# Nanobody substitutions against toxin RelG

Target, toxin RelG: MTSYRVEFTTAAAKEIRKLDAQIRRRILVGIAELEREPRPPGVRKLSGYDNAWRVRIGDYRVLYEVIDDQVLVTLVRVAHRRDVYEI

Starting nanobody, numbered sequentially: EVQLVESGGGVVQPGRSLRLSCAASGFKVDDFNMHWVRQAPGKGLEWIGNIDEDGDTKYNPSLKSLVTISRDDSTNTLYLQMNSLRAEDTAIYYCARPDLLSKRLVYWGKGTLVTVSS

A model of the two together, with the target as the first chain:
């Protein structure tokens, strides 16, 4: 039974810290499920990236990388579906 | 390879309507928050609006009543409907896709020129 370690980039940690407490808890619960199953039902592998995956948790998108050789999930981004993107 | 090709521009009279198209390849348009941006002669870039993965739209408040963004997932094409065109709507119109790692609009088409002239 393989349990992945979850790490956060500085950017992802900052984004999570800014969330309302209720939303943050829901997202952290969803992230913890990646420890057992890093590619859950409904996950999308992002084309144009080597090993990036995206899951939806409510109105939020969680972008992460999976490094199977190291049994590691690295959270890269947490974004609201309606976030403003810079030009 | 990611590619975006805008079309449908041209010369149009004030008060008329125009629909622009953006044909995408190398990715699915419903996998990304897709954007329309324009640049009037001698001006900076002006964000028009976006359509998210679920099909929900958001618009620049100054343009909200004049534009509609839509998407046809079966043809992998993004649309911009513009109504009641004015001379100040003369611009090069671009569609753009974000890079999710940087959170910036990184992938752009070459644009299509719309000229509103009597």
């Amino acid at each position: 039974m393989t349990s992945y370690r979850v790490e956060f980039t500085t950017a992802a940690a900052k984004e999570i810290r800014k969330l309302d407490a209720q939303i943050r808890r829901r997202i952290l619960v969803g992230i913890a499920e990646l420890e057992r199953e890093p590619r859950p039902p409904g996950v999308r592998k992002l084309s144009g990236y080597d090993n990036a995956w995206r899951v939806r948790i409510g109105d939020y998108r969680v972008l992460y990388e999976v490094i199977d050789d190291q049994v590691l999930v690295t959270l890269v981004r947490v974004a609201h579906r309606r976030d403003v993107y810079e030009i | 390879e990611v590619q975006l090709v805008e079309s449908g521009g041209g010369v149009v009279q004030p008060g008329r309507s125009l629909r622009l198209s953006c044909a995408a390849s190398g990715f699915k348009v419903d996998d990304f928050n897709m954007h329309w941006v324009r640049q009037a002669p001698g001006k900076g870039l002006e964000w028009i609006g976006n359509i998210d993965e679920d099909g929900d739209t958001k618009y620049n408040p100054s343009l909200k009543s004049l534009v509609t963004i839509s998407r046809d997932d079966s043809t992998n094409t993004l649309y911009l409907q513009m109504n009641s065109l004015r001379a100040e709507d003369t611009a090069i119109y671009y569609c753009a896709r974000p890079d999710l790692l940087s959170k910036r609009l990184v992938y752009w088409g070459k644009g299509t020129l719309v000229t509103v002239s009597s």

Every structure and binding outcome here was computed, not measured.

## The target's strand face

The first candidate changed binder Lys58 to Arg, Leu101 to Tyr and Lys103 to Pro. On the target, Lys58 had grazed Arg82, Leu101 had rested against Tyr49, Leu63 and Val76, and Lys103 had formed salt bridges with Glu15 and Asp83. Our model estimated that the set greatly boosted binding, and it became the parent sequence. Tyr101 hydrogen-bonded to target Glu65, Arg58 lay against Arg82, and Pro103 kept a backbone hydrogen bond with Glu86. Proline may have stiffened CDR3, though no substitution could be credited separately.

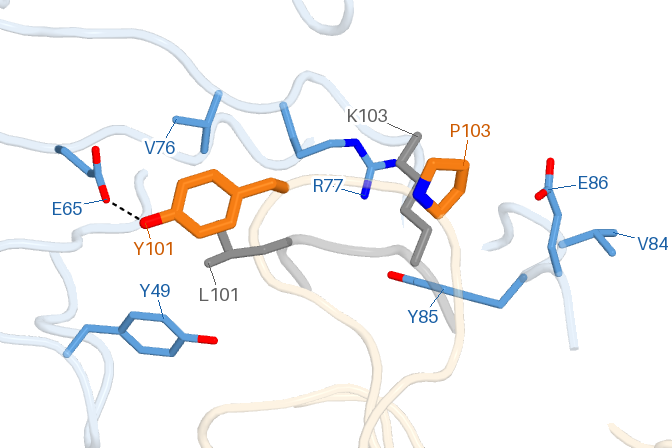
Lys103 to Pro and Leu101 to Tyr (old side chains gray, new orange), with target Glu65, Val76, Arg77 and Glu86 in blue. The close-ups each come from a single predicted structure, whose polar contacts are dashed; the discussion ignores those that don't recur across predictions.

Next came Glu53 to Asp and Ser102 to Gln. Glu53 had paired with target Arg54, and the Ser102 backbone had bonded to Arg77. The short version: likely better binding, so both were carried forward. Asp53 formed salt bridges with target Arg54, Arg56 and Arg61, while Gln102 made little contact. The shorter acid probably fitted this arginine cluster better.

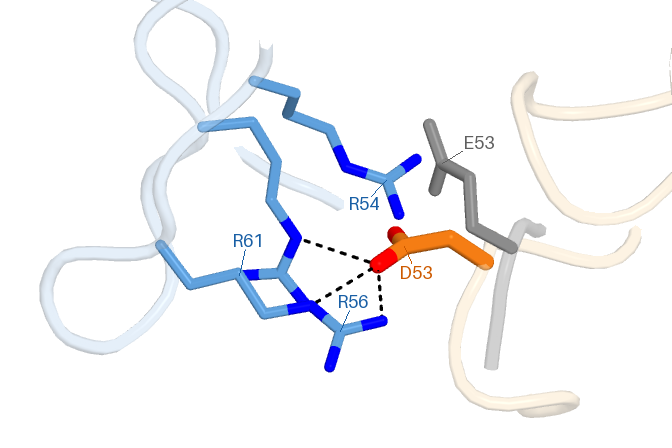
Glu53 to Asp beside target Arg54, Arg56 and Arg61.

Asp53 to Gln, Pro98 to Met and Arg104 to Asn altered that acid and the residues lying against target Tyr85 and Glu86. Predicted binding seemed far weaker than for the parent sequence. Met98 still met Tyr85, but Asn104 left Glu86 and neutral Gln53 made no salt bridges, a plausible part of the cost.

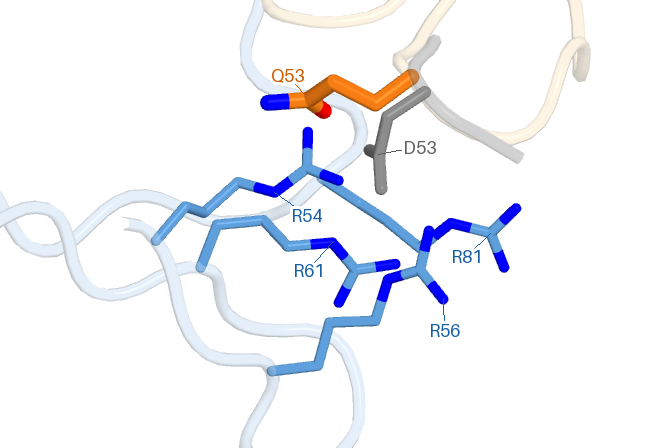
Asp53 to Gln with target Arg54, Arg56 and Arg61.

Tyr101 to Trp, alone, replaced the ring touching target Glu65 and Val76. This substitution strongly disfavored modelled binding. Trp101 contacted target Tyr49 and Val76 but made no hydrogen bond to Glu65, suggesting that extra aromatic surface could not replace the tyrosine hydroxyl.

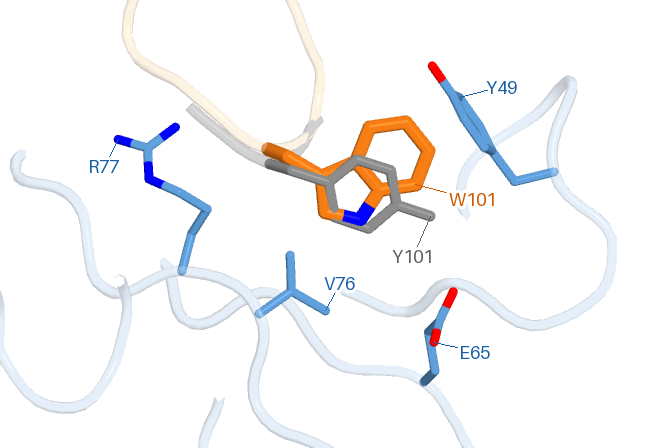
Tyr101 to Trp near target Tyr49, Glu65 and Val76.

## The Arg44 loop and CDR3 contacts

Asp30 to Gln, Arg58 to Thr and Leu105 to Asn came together. Asp30 had paired with target Arg44, Arg58 had leaned on Arg82, and Leu105 had met Tyr85 and the Glu86 backbone. In the prediction, these rendered the binder much less sticky. Thr58 hydrogen-bonded to Arg82, but Gln30 hardly reached Arg44 and Asn105 had no stable partner. Losing both a charge pair and a hydrophobic contact may have been responsible.

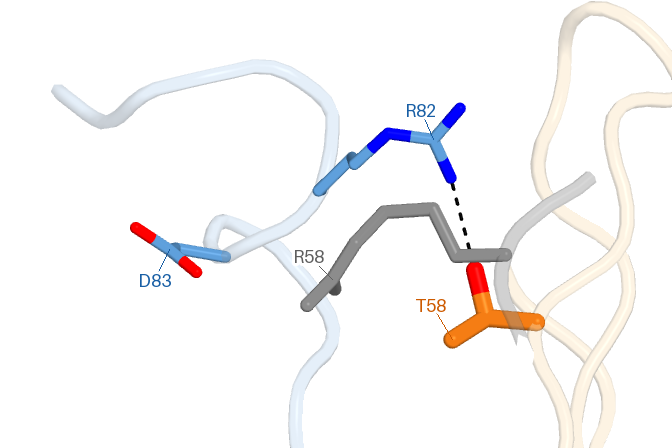
Arg58 to Thr beside target Arg82 and Asp83.

Another candidate combined Pro98 to Met, Leu100 to Ile and Tyr101 to Asn. Pro98 had touched target Tyr85, Leu100 had touched Tyr49 and Leu63, and Tyr101 had engaged Glu65 and Val76. In this binder, the combination sharply reduced predicted binding. Met98 and Ile100 kept their predecessors' partners, whereas Asn101 only brushed Val76. The missing ring was a likely contributor, although binder Pro103 also lost its backbone bond to target Glu86.

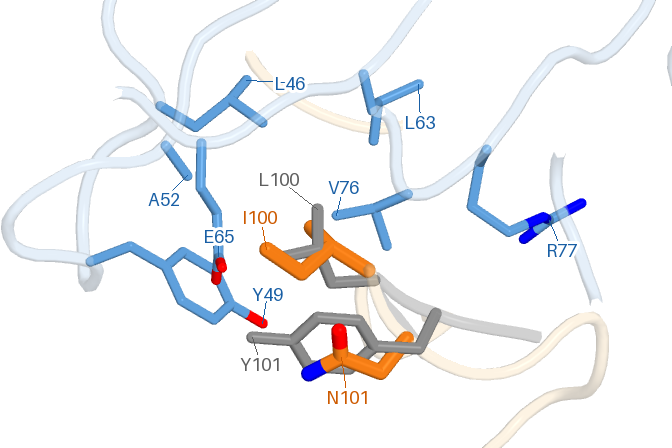
Leu100 to Ile and Tyr101 to Asn among target Tyr49, Leu63, Glu65 and Val76.

Pro98 to Asp and Leu100 to Phe again changed the residues against target Tyr85, Tyr49 and Leu63. Our model estimated that the pair greatly diminished binding. The binder shifted: Phe100 lay against target Arg61 and Ala79, and binder Asp30 lost its salt bridge to Arg44. Either a charge replacing the rigid proline or the larger ring could have displaced CDR3.

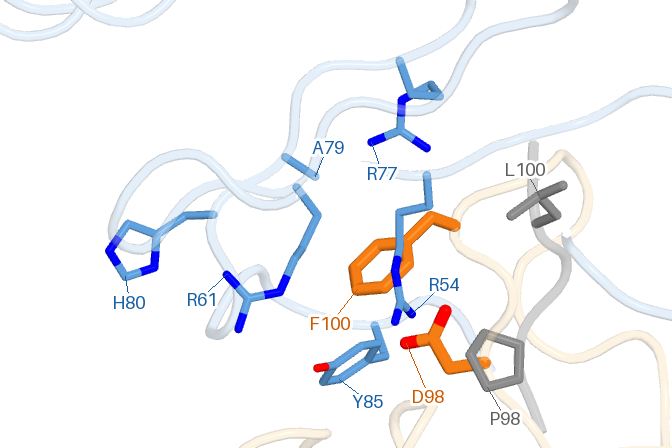
Leu100 to Phe and Pro98 to Asp, with the old binder overlaid on the new pose, near target Arg61, Ala79 and Tyr85.

In CDR1, Asp31 to Thr accompanied Phe32 to Tyr. Asp31 had made a salt bridge to target Arg44 and hydrogen bonds to Ser47 and Arg54, while Phe32 had touched Tyr49. In short: likely much worse binding. Tyr32 added contacts with target Leu46 and Ser47, but Thr31 merely rested against Arg44. The gains apparently could not offset the loss of the aspartate's polar network.

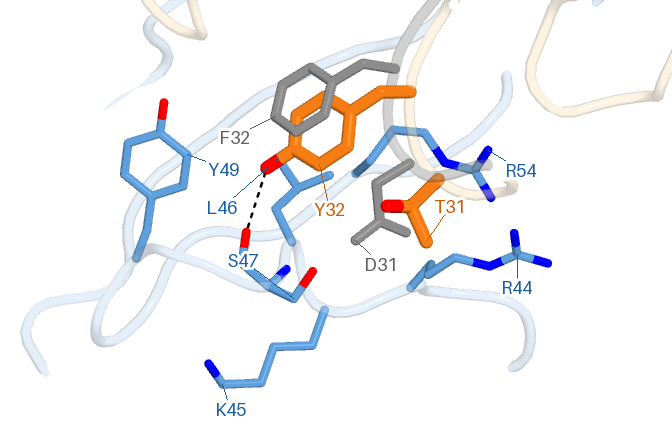
Asp31 to Thr and Phe32 to Tyr along target Arg44, Leu46, Ser47 and Tyr49.

Asp53 to Ala, Leu100 to Arg and Gln102 to Lys followed. Asp53 had engaged the target's arginine cluster, Leu100 had met Tyr49 and Leu63, and Gln102 had skimmed Ala11 and Arg77. Computed binding fell far below that of the parent sequence. The binder could not be placed reliably, so there were no contacts to interpret. Repulsion was plausible, since an acid was removed and positive charges were added opposite a basic surface.

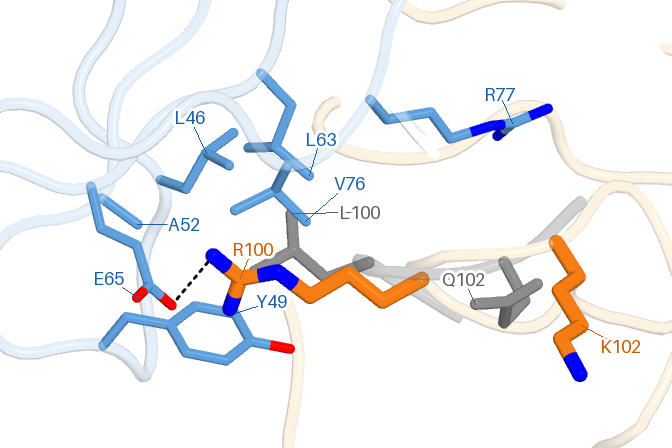
Leu100 to Arg and Gln102 to Lys with target Tyr49, Leu63 and Arg77.

## CDR2 and target Arg81

Asp52 to Trp replaced an acid paired with target Arg81. This single substitution heavily disfavored predicted binding. Trp52 bonded to the Arg81 backbone and lay against target Arg82, but the salt bridge was gone. A compact negative charge seemed to suit the site better than bulk.

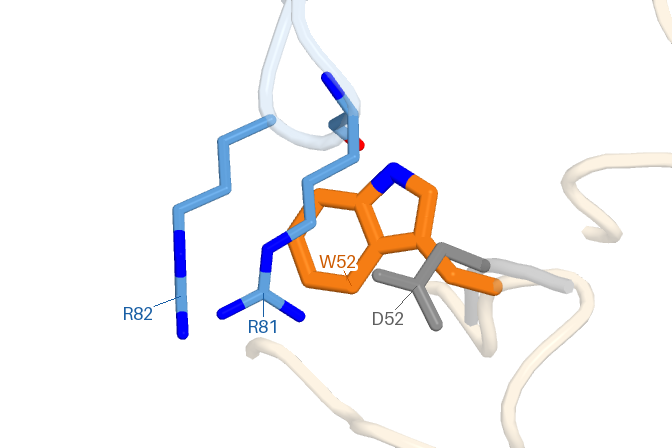
Asp52 to Trp beside target Arg81 and Arg82.

The next candidate carried Asp31 to Ser, Asp54 to Trp and Tyr107 to Ile. Asp31 had held the target's Arg44 loop, Asp54 had bridged Arg56, Arg61 and Arg81, and Tyr107 had grazed Tyr49. Together they left the modelled binder far less sticky. Ser31 hydrogen-bonded to Arg44, Trp54 spread across the arginines, and Ile107 made no lasting contact. Broader packing was probably a poor exchange for salt bridges.

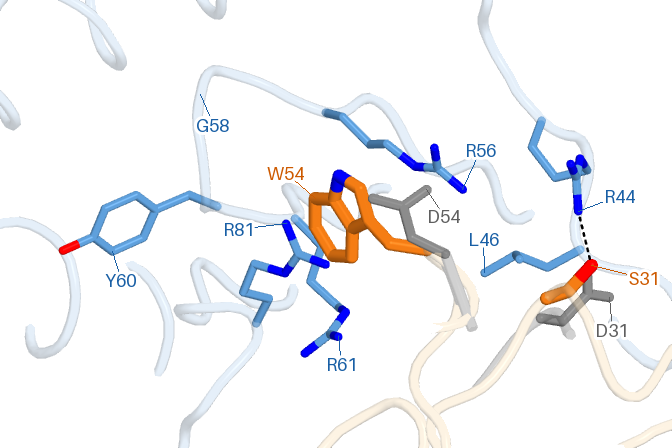
Asp54 to Trp and Asp31 to Ser with target Arg44, Arg56, Arg61 and Arg81.

Asn33 to Val, Asp54 to Asn and Pro98 to Asp changed the same CDR2 acid and two partners of target Tyr85. Here the substitutions markedly reduced expected binding. The binder moved, Val33 and Asp98 made only marginal contact, and Asn54 offered hydrogen bonds to target Arg56 and Arg61 in place of salt bridges. Neutralizing position 54 and removing the proline may both have mattered.

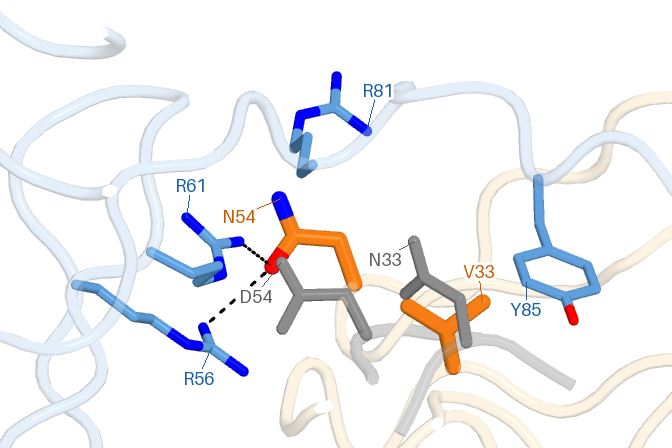
Asp54 to Asn and Asn33 to Val near target Arg56, Arg61, Arg81 and Tyr85.

## CDR3 and CDR1 around target Leu63, Tyr85 and Arg44

Tyr101 to Asn and Leu105 to Tyr replaced the ring on target Glu65 and Val76 and the leucine on Tyr85. Our model estimated a large drop in binding. It found no dependable arrangement for the complex, leaving the cause unclear, although the result agreed with the earlier losses when Tyr101 was replaced.

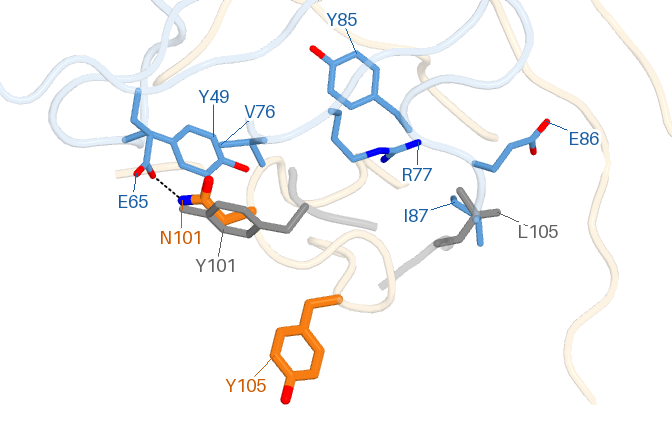
Tyr101 to Asn and Leu105 to Tyr with target Glu65, Val76 and Tyr85.

Asp31 to Ser was then paired with Leu100 to Tyr, changing the acid on target Arg44 and the leucine on Tyr49 and Leu63. The short version: likely far worse binding. Tyr100 contacted target Leu46 and Leu63, while Ser31 scarcely engaged the Arg44 loop. Losing Asp31 was a reasonable suspect, but the tyrosine's own effect remained unknown.

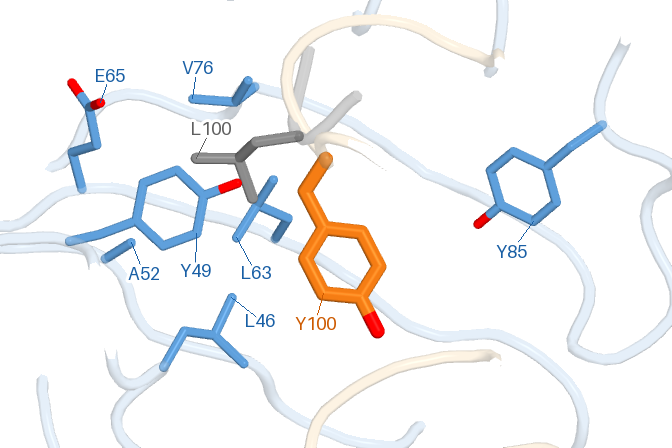
Leu100 to Tyr among target Leu46, Tyr49 and Leu63.

Asp30 to Glu and Gln102 to Glu altered a salt-bridge partner of target Arg44 and a residue lightly touching Ala11 and Arg77. Predicted binding seemed lower than for the parent sequence. Glu30 kept the salt bridge and Glu102 stayed peripheral, so the contacts did not clearly explain the decline.

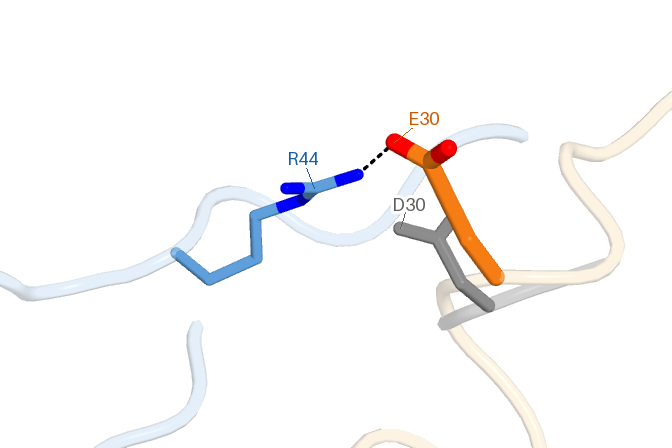
Asp30 to Glu beside target Arg44.

Leu100 to Phe, on its own, replaced the leucine against target Tyr49 and Leu63. The substitution favored binding in the model and entered the parent sequence. Phe100 kept both partners and also reached target Leu46, Ala52, Glu65 and Val76, probably filling this largely hydrophobic patch more fully. Its earlier poor showing therefore pointed to Pro98 to Asp, alone or in combination with the ring.

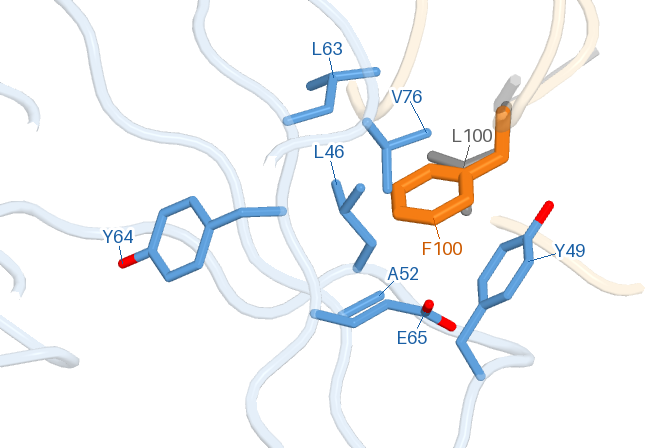
Leu100 to Phe among target Leu46, Tyr49, Ala52, Leu63, Glu65 and Val76.

Pro103 to Lys restored the starting residue where proline had rested against target Tyr85. The reversion made the binder less sticky in the prediction, so proline stayed. Lys103 gained a salt bridge to target Asp83 and a backbone bond to Glu86, but brought its positive charge close to Arg77. Repulsion or a looser loop may have outweighed the added contacts.

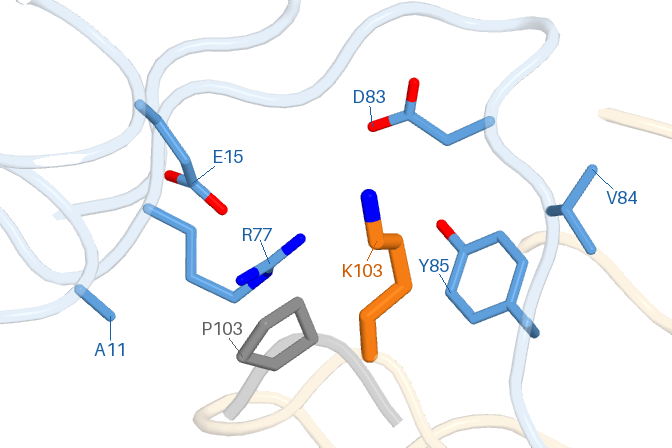
Pro103 to Lys near target Arg77, Asp83 and Tyr85.

## The whole interface

The best design overall: EVQLVESGGGVVQPGRSLRLSCAASGFKVDDFNMHWVRQAPGKGLEWIGNIDDDGDTRYNPSLKSLVTISRDDSTNTLYLQMNSLRAEDTAIYYCARPDFYQPRLVYWGKGTLVTVSS

It carried Glu53 to Asp, Lys58 to Arg, Leu100 to Phe, Leu101 to Tyr, Ser102 to Gln and Lys103 to Pro. Its interface was modelled with confidence, and its predicted binding was far better than that of the starting nanobody.

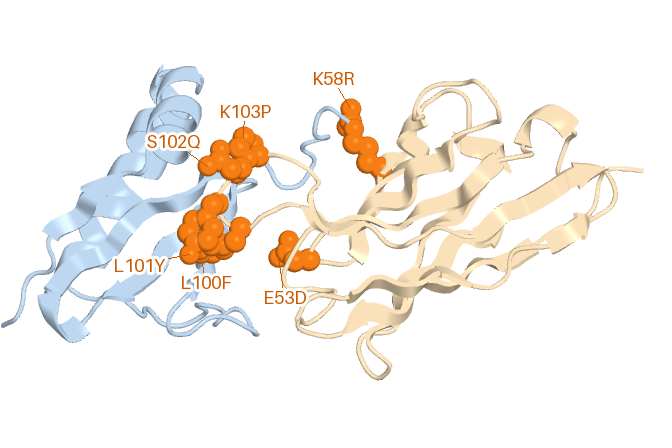
The final complex, with the target pale blue, the binder pale orange and the substituted side chains as orange spheres.

The predictions favored short acids opposite the target's arginines: binder Asp30 and Asp31 at Arg44, and Asp52, Asp53 and Asp54 across Arg54, Arg56, Arg61 and Arg81. In CDR3 they favored Phe100 on the target's hydrophobic patch, Tyr101 with its hydrogen bond to target Glu65, and proline over lysine at 103. Binder Pro98 and Leu105 supplied nonpolar packing on target Tyr85, and the unvaried framework residues Val37, Leu45 and Trp108 covered target Ile87.

The predictions argued against neutral or bulky replacements for the acids, Trp or Asn at 101, and added positive charge in CDR3. Candidates that replaced Pro98 or Leu105 also fared poorly. Only binder positions 52, 100, 101 and 103 were changed singly, so the other preferences were inferred from combined substitutions.